Researcher: What is the target?

Modeller: It is a YubB ferredoxin-like domain-containing protein from Gammaproteobacteria, possibly just one domain of it. The site spans strands carrying Tyr8, His66, Phe67 and Glu102, plus nearby helices and loops.

Researcher: Here is the target sequence: MDQESIVYGCIKDISPSALESERIRVNREAMLSLPHADEWPFLSQEMFSIPGVSAPFFNYQTEVMHFGASYKAVEYEWDQWIAQFESLLSKMYWVSATVHLETELSGTHTFTWEANGSFHKPGSGNMRVRCEWSHEGSLGI

The starting design is a 74-residue, three-helix minibinder: DRKLRFFRGRAIGIADHYIRENIAYIDEDNVEEIIEYAFDVLASRNRSFTDEDRRRITDDLRRAARRILRRYKR

Predicted starting complex, target first:
């Protein structure tokens, strides 16, 4: 039985400041280090809405990076997915991150990372995670 | 299709963030506005996103937006 999973969410940093371009550059480089989708990685560049090069000023939410992808039953390998996501977060500047895992049969699981201070710096490892579960939000129901 | 694997999920991610930030001001009467916002953001960040991609995703995004609204309005 082929079960679909949808994973989506966002990574948020602090509002624009004098350091905005450096933070965006570092975060963009972390994203560009991800593999491309054609080898079925858990995390791929294609799943992230990386702020566009040609429209930086019209993109008021350059501190927010949205993402999403469809998977076949990723909930059965979820510990590996989370490990790769936390590895990505360790290389980035951010204040919070949210991931929703929507499954066909087991509802929606929401994971939230929060920095232990004003924001997370690349390499610091200062993060906490919470998990919440909901019956609502199952795919197609 | 590789485009649907990613554009659908990314549009849902944008909608989710928008709903969460604006939950005090929106409800199920605003679903079409939420969809339009998500597609505008997605298109602004992805030159390869087309009107055909939009058409292929719209029903799924509408259902997801309603699902997300129920999650935050519970």

Modeller: All the structures and binding effects here come from computation, not measurement.

Researcher: What does Arg67 to Asn do, in the binder's third helix?

Modeller: It brings a large predicted loss. Arg67 forms a salt bridge with target Glu102, while the shorter, neutral Asn makes no lasting contact. Binder Arg45 also loses its hydrogen bond to target His66.

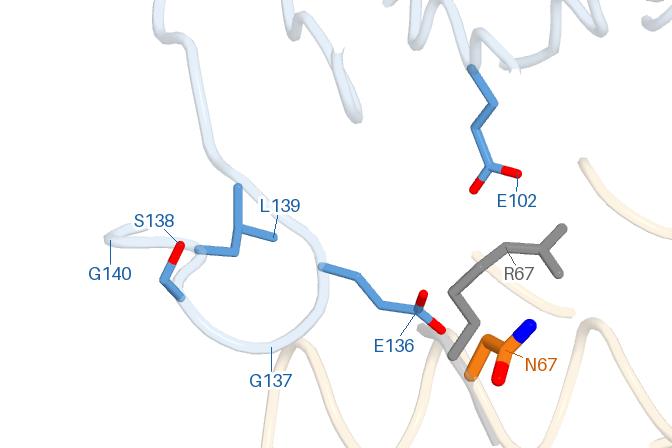
Arg67 to Asn near target Glu102, with the old side chain gray, the new one orange and target residues blue. Here and below, any dashes link polar atoms that lie close in one sampled model; the discussion ignores those that don't recur across predictions.

Researcher: And Arg10 to Ala with Glu21 to Leu, in the first helix?

Modeller: That mutant is expected to be a far weaker binder, with no reliable placement on the target. Arg10 lies against target Met47, Phe67 and Gly68 and hydrogen-bonds to Glu46 and Ser49, while binder Glu21 pairs with target Lys12. Losing either set of contacts could matter.

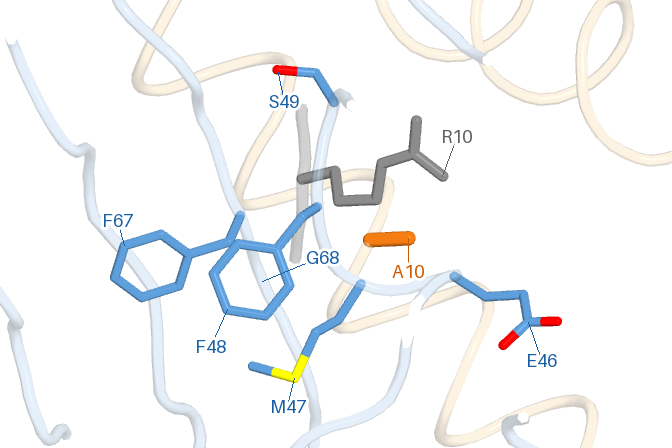
Arg10 to Ala beside target Met47, Phe67 and Gly68.

Researcher: What about Arg10 to Lys, Asp16 to Phe, Tyr37 to Gln and Arg71 to Glu, across all three helices?

Modeller: A large loss is predicted, again without a dependable pose. Phe cannot keep Asp16's hydrogen bond to target His100, and Glu reverses the charge that pairs with target Glu102. Tyr37's bond to target Gln61 is also at stake, so the cause is unclear.

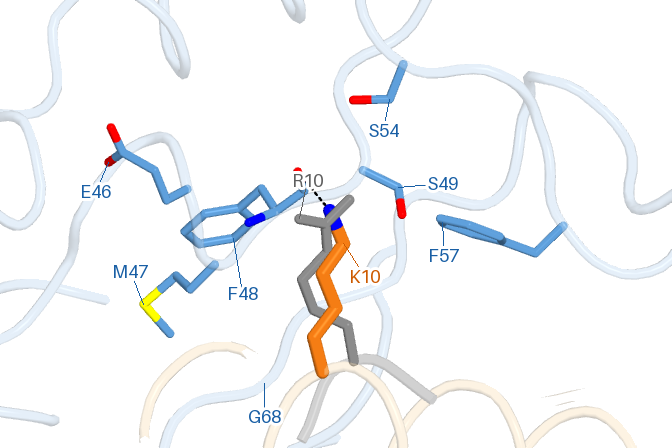
Arg10 to Lys near target Glu46, Met47 and Ser49.

Researcher: Arg10 to Asp alone?

Modeller: It is expected to be a much weaker binder, and its position on the target is uncertain. A short, charged side chain probably suits the greasy target Met47 and Phe67 poorly, especially with acidic Glu46 nearby.

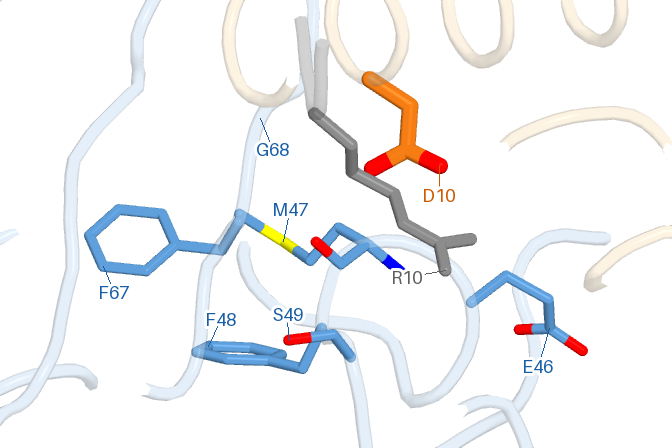
Arg10 to Asp near target Glu46, Met47 and Phe67.

Researcher: Arg10 to Ile alone?

Modeller: This is a predicted gain, and becomes the running best. Ile gives up Arg's hydrogen bonds but still rests on target Met47 and Phe67. That suggests hydrophobic cover matters more here than polar bonding.

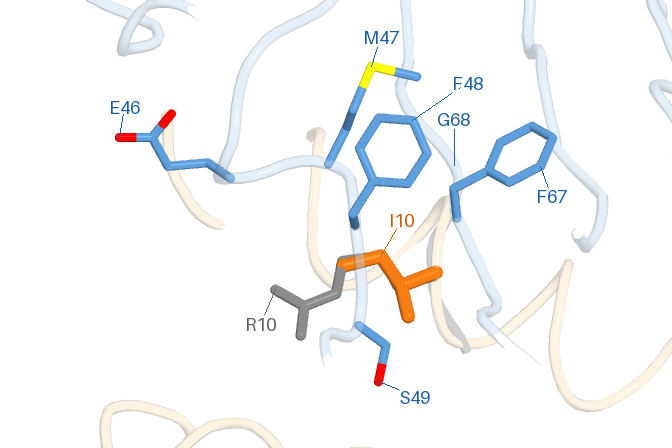
Arg10 to Ile beside target Met47 and Phe67.

Researcher: How do Phe6 to Val, Gly13 to Ala, Arg45 to Glu and Arg74 to Gln fare?

Modeller: Predicted binding is about unchanged, so none is kept. Val6 loses Phe's contacts with target Ala37 and Ala69, while Ala13 settles against target Tyr8. In the second helix, Glu45 trades hydrogen bonds to the target backbone at Gln61 and Val64 for one to Ser49. Gln74 makes no stable contact. The effects may offset each other.

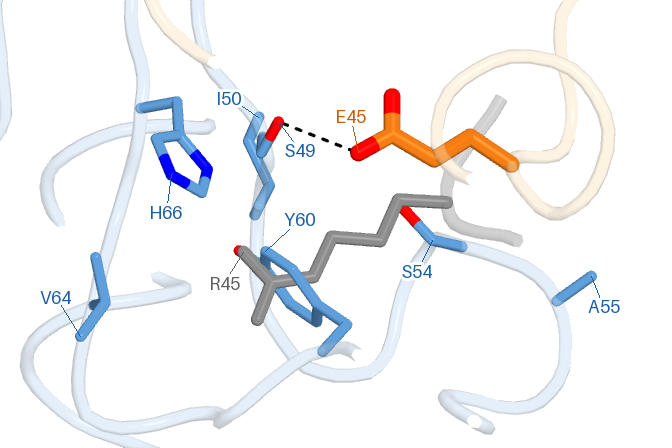
Arg45 to Glu near target Ser49, Ser54 and Val64.

Researcher: And Arg2 to Thr with Arg8 to Lys, early in the first helix?

Modeller: The mutant is expected to be a stronger binder and becomes the running best. Thr2, like Arg2, only grazes the target. Lys8 keeps the salt bridge to target Glu4 but drops a hydrogen bond to Ser70. These contacts hardly explain the gain, though new packing appears elsewhere, including binder Ile12 on target Ile6.

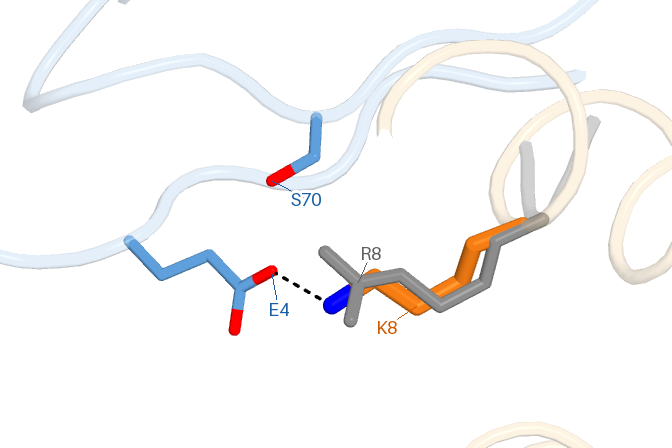
Arg8 to Lys beside target Glu4 and Ser70.

Researcher: What happens with Arg45 to Ser and Arg71 to Ala?

Modeller: They give a predicted loss. Ser45 lacks Arg's hydrogen bonds to the target backbone. Ala71 gives up a salt bridge with target Glu102, a hydrogen bond to Tyr8 and packing around His100. Both side chains seem too short to reach these partners.

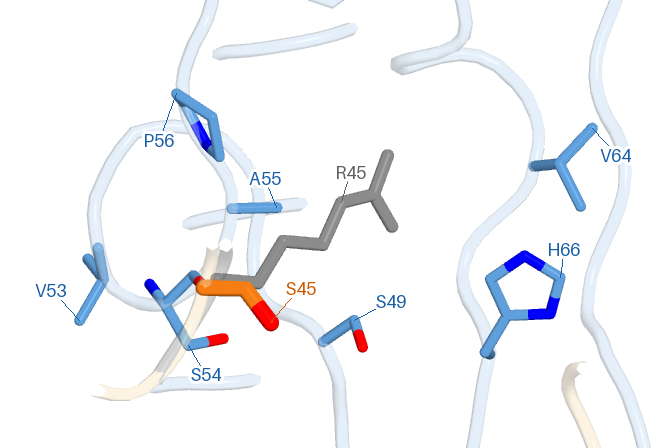
Arg45 to Ser near target Ser49, Ser54 and Val64.

Researcher: Arg5 to His with Gly13 to Trp, both in the first helix?

Modeller: Expect a far weaker binder, with no trustworthy pose. Arg5 is hydrogen-bonded to target Ser70, and Gly13 sits close to target Tyr8, Gly9, His66 and Phe67. Trp may not fit there, although His5 could also contribute.

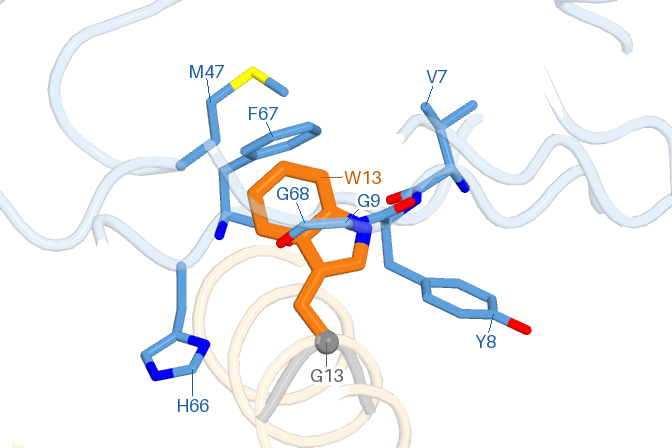
Gly13 to Trp, laid onto the earlier design's pose, near target Tyr8, His66 and Phe67.

Researcher: What about Asn46 to Asp, in a binder loop?

Modeller: There is no appreciable predicted change, and the running best stands. Neither side chain holds a contact with the target, which probably explains why the added charge matters little.

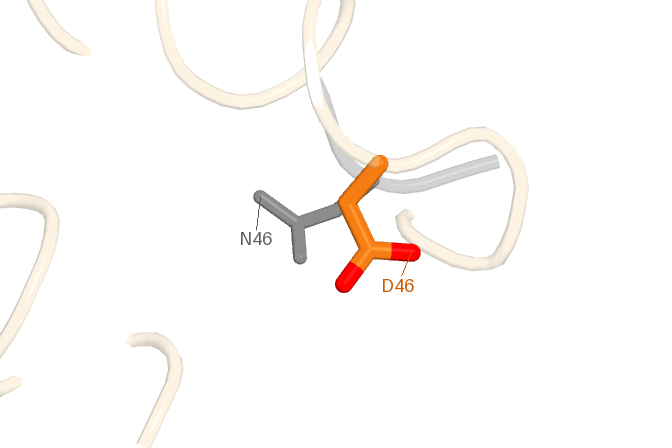
Asn46 to Asp, with no target residue close enough to draw.

Researcher: And Arg67 to Glu with Arg71 to Glu?

Modeller: That mutant is expected to be a weaker binder. Both salt bridges to target Glu102 disappear. Glu67 puts a like charge beside it, and Glu71 merely brushes target Ser134. This acidic spot appears to prefer positive partners.

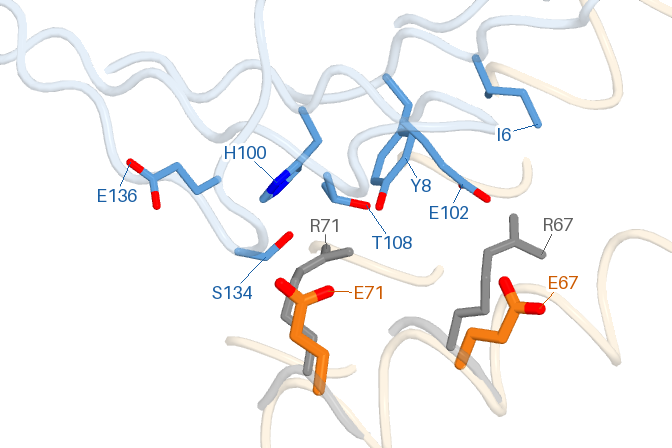
Arg67 to Glu and Arg71 to Glu near target Tyr8, His100 and Glu102.

Researcher: How about Thr2 to Arg, Gly13 to Ala, Asp16 to Asn and Arg20 to Lys, along the first helix?

Modeller: Together they give a predicted gain and form the new running best. Arg2 now leans on target Asp38, and Ala13's methyl meets target His66. Asn16 keeps Asp's contacts with target Tyr8 and His100, while Lys20 comes near the like-charged target Lys12. Binder Ser44 and Arg45 also gain hydrogen bonds to target Asn59. Closer packing may help, but no single substitution can be credited.

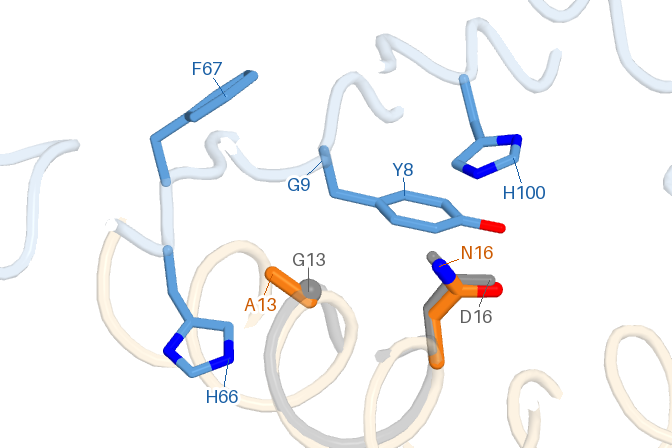
Gly13 to Ala and Asp16 to Asn near target Tyr8, His66 and His100.

Researcher: What of Lys8 to Arg, Ile10 to Asp, Asn16 to Asp and Asn46 to Asp?

Modeller: The predicted loss is large. Arg8 regains its bond to target Ser70, Asp16 keeps the same partners, and Asp46 stays off the target. Asp10 hydrogen-bonds to the backbone of target Gly68 but abandons Met47 and Phe67. It is the likeliest cause, given how Asp10 fares alone.

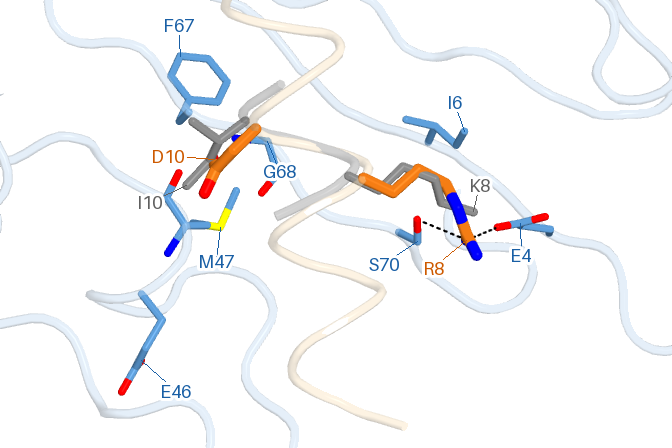
Ile10 to Asp and Lys8 to Arg near target Glu4, Met47, Phe67 and Ser70.

Researcher: And Arg5 to Lys, Phe6 to Tyr, Lys8 to Tyr and Gly9 to Arg, clustered in the first helix?

Modeller: This is expected to be a much weaker binder, and no convincing pose emerges. Replacing Lys8 removes the charge that pairs with target Glu4. Arg9 may crowd target Gly68 and Ala69, and Tyr6 adds a hydroxyl where Phe lies on target Met47. Their effects cannot be separated from that of Lys5.

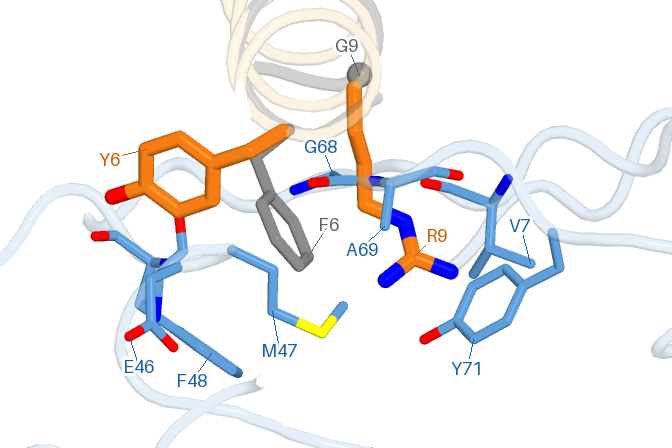
Phe6 to Tyr and Gly9 to Arg, laid onto the earlier design's pose, near target Met47, Gly68 and Ala69.

Researcher: Arg2 to Tyr alone?

Modeller: Predicted binding stays about level, so Arg remains. Tyr swaps contact with target Asp38 for packing on Ala37 and Trp40, apparently an even trade at the edge of the site.

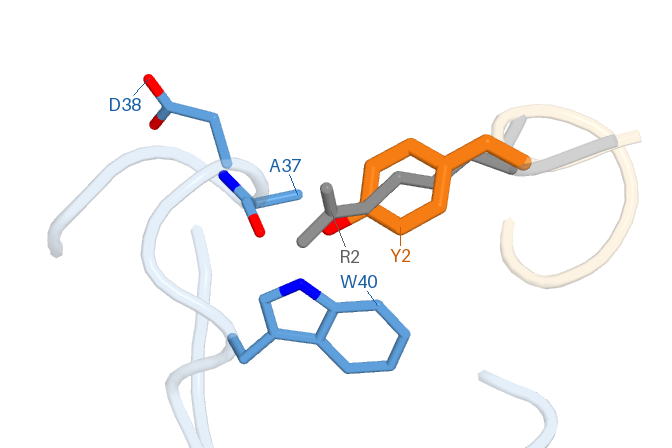
Arg2 to Tyr beside target Ala37, Asp38 and Trp40.

Researcher: What about Arg2 to Lys and Lys8 to Gln, with Ser44 to Asn and Arg45 to Tyr in the second helix?

Modeller: They bring a large predicted loss. Lys2 still touches target Asp38, but neutral Gln8 loses the salt bridge to target Glu4. Asn44 and Tyr45 give up hydrogen bonds to target Asn59, Tyr60 and His66, resting instead around target Ser54 and Pro56. That packing seems not to replace the polar contacts.

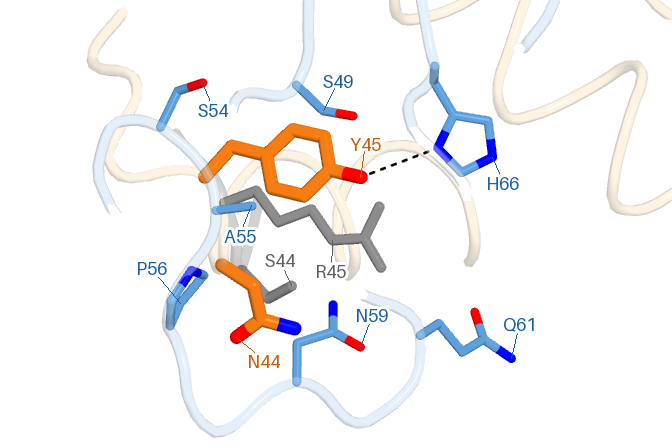
Arg45 to Tyr and Ser44 to Asn near target Ser54, Pro56 and Asn59.

Researcher: And Arg2 to Val, Ile12 to Lys, Arg45 to Ile and Asn46 to Arg?

Modeller: The mutant is expected to be a far weaker binder, and its pose shifts. Val2 moves to target Trp40. Lys12 on the binder keeps target Tyr8 but loses Ile6, and Ile45 forfeits Arg's hydrogen bonds. Arg46 newly bonds to the target backbone at Glu46 and Phe48, apparently without making up the difference.

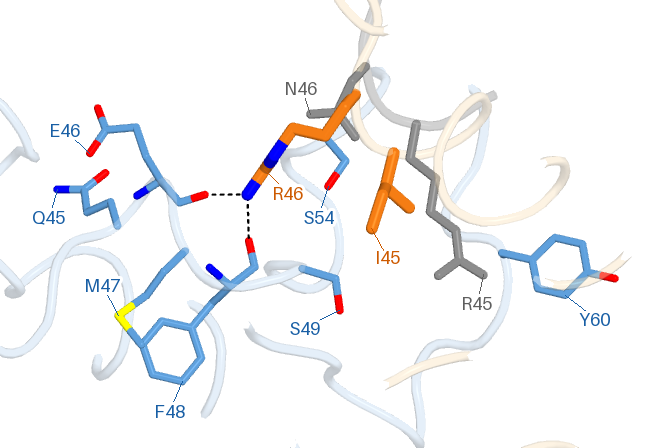
Arg45 to Ile and Asn46 to Arg near target Glu46, Phe48, Ser49 and Ser54.

Researcher: How does Arg5 to Glu fare with Ile68 to Thr, in the third helix?

Modeller: It is a large predicted loss, with no reliable binding pose. Glu5 could be repelled by nearby target Glu4, while Thr offers less hydrophobic surface than Ile68 lays on target Tyr8. Either may be responsible.

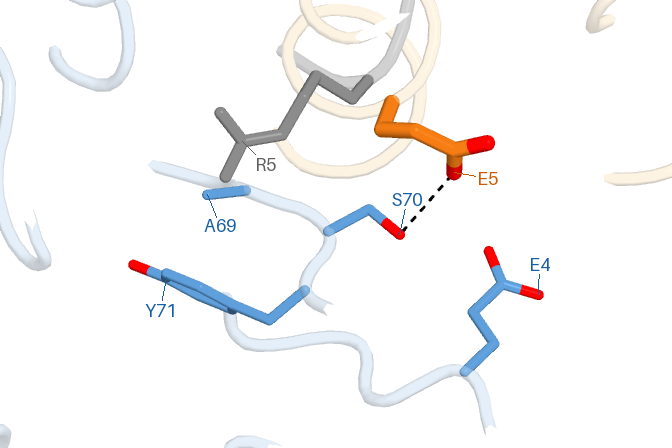
Arg5 to Glu near target Glu4 and Ser70.

Researcher: And Ala13 to Asn?

Modeller: It is expected to be a much weaker binder. Where Ala simply touches target His66, Asn hydrogen-bonds to it and to the Gly9 backbone. Yet binder Glu21 loses its salt bridge to target Lys12, and binder Ser44 and Arg45 lose bonds to target Asn59. The larger, polar side chain probably unsettles a tight fit.

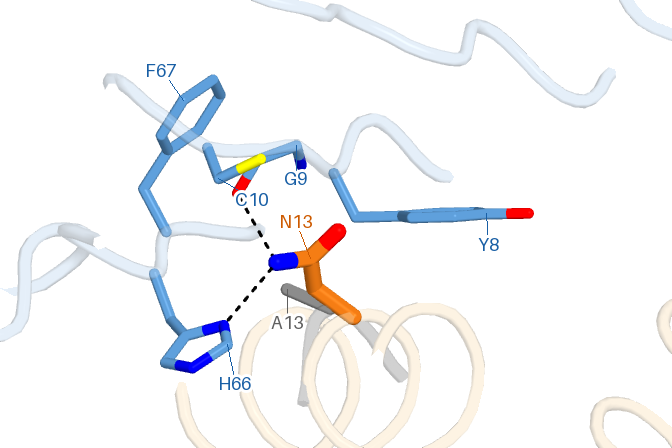
Ala13 to Asn beside target Tyr8, Gly9 and His66.

Researcher: Which design is best overall?

Modeller: It is the one carrying Arg8 to Lys, Arg10 to Ile, Gly13 to Ala, Asp16 to Asn and Arg20 to Lys, with Arg2 restored. It is expected to be a far stronger binder than the start, and its interface is confidently predicted: DRKLRFFKGIAIAIANHYIKENIAYIDEDNVEEIIEYAFDVLASRNRSFTDEDRRRITDDLRRAARRILRRYKR

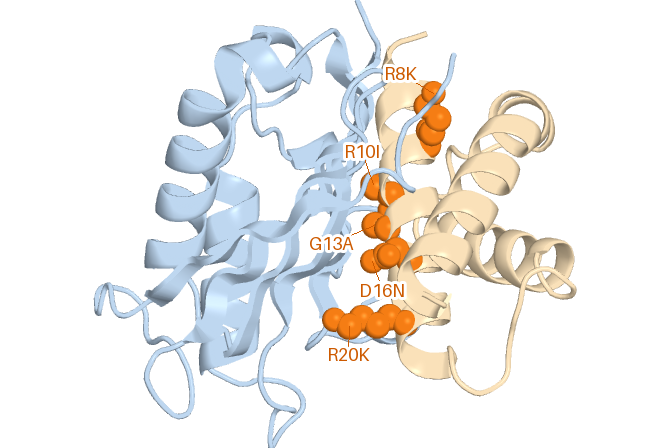
The final complex, with the target pale blue, the binder pale orange and side chains that differ from the start as orange spheres.

Researcher: So what does this target want from a binder?

Modeller: The predictions favor a first helix with hydrophobic Ile10 over target Met47 and Phe67, and a small residue at position 13 beside target His66. Binder Phe6 adds packing on target Met47, while Ile12 and Ile68 cover target Tyr8, though none of these is tested alone.

Around that core, the favored designs keep long, positive side chains: Arg67 and Arg71 for target Glu102, Lys8 for target Glu4, and Arg5 for target Ser70. Binder Asn16 bonds to target His100, and Glu21 pairs with target Lys12. Arg45 reaches the target backbone around Asn59, although one mutant with Glu there holds level. Binder positions 2 and 46 look tolerant.

The predictions argue against Asp at position 10, Asn and probably anything bulky at 13, and removing or reversing the charges that face target Glu102. Extra hydrogen bonds alone do not ensure a predicted gain.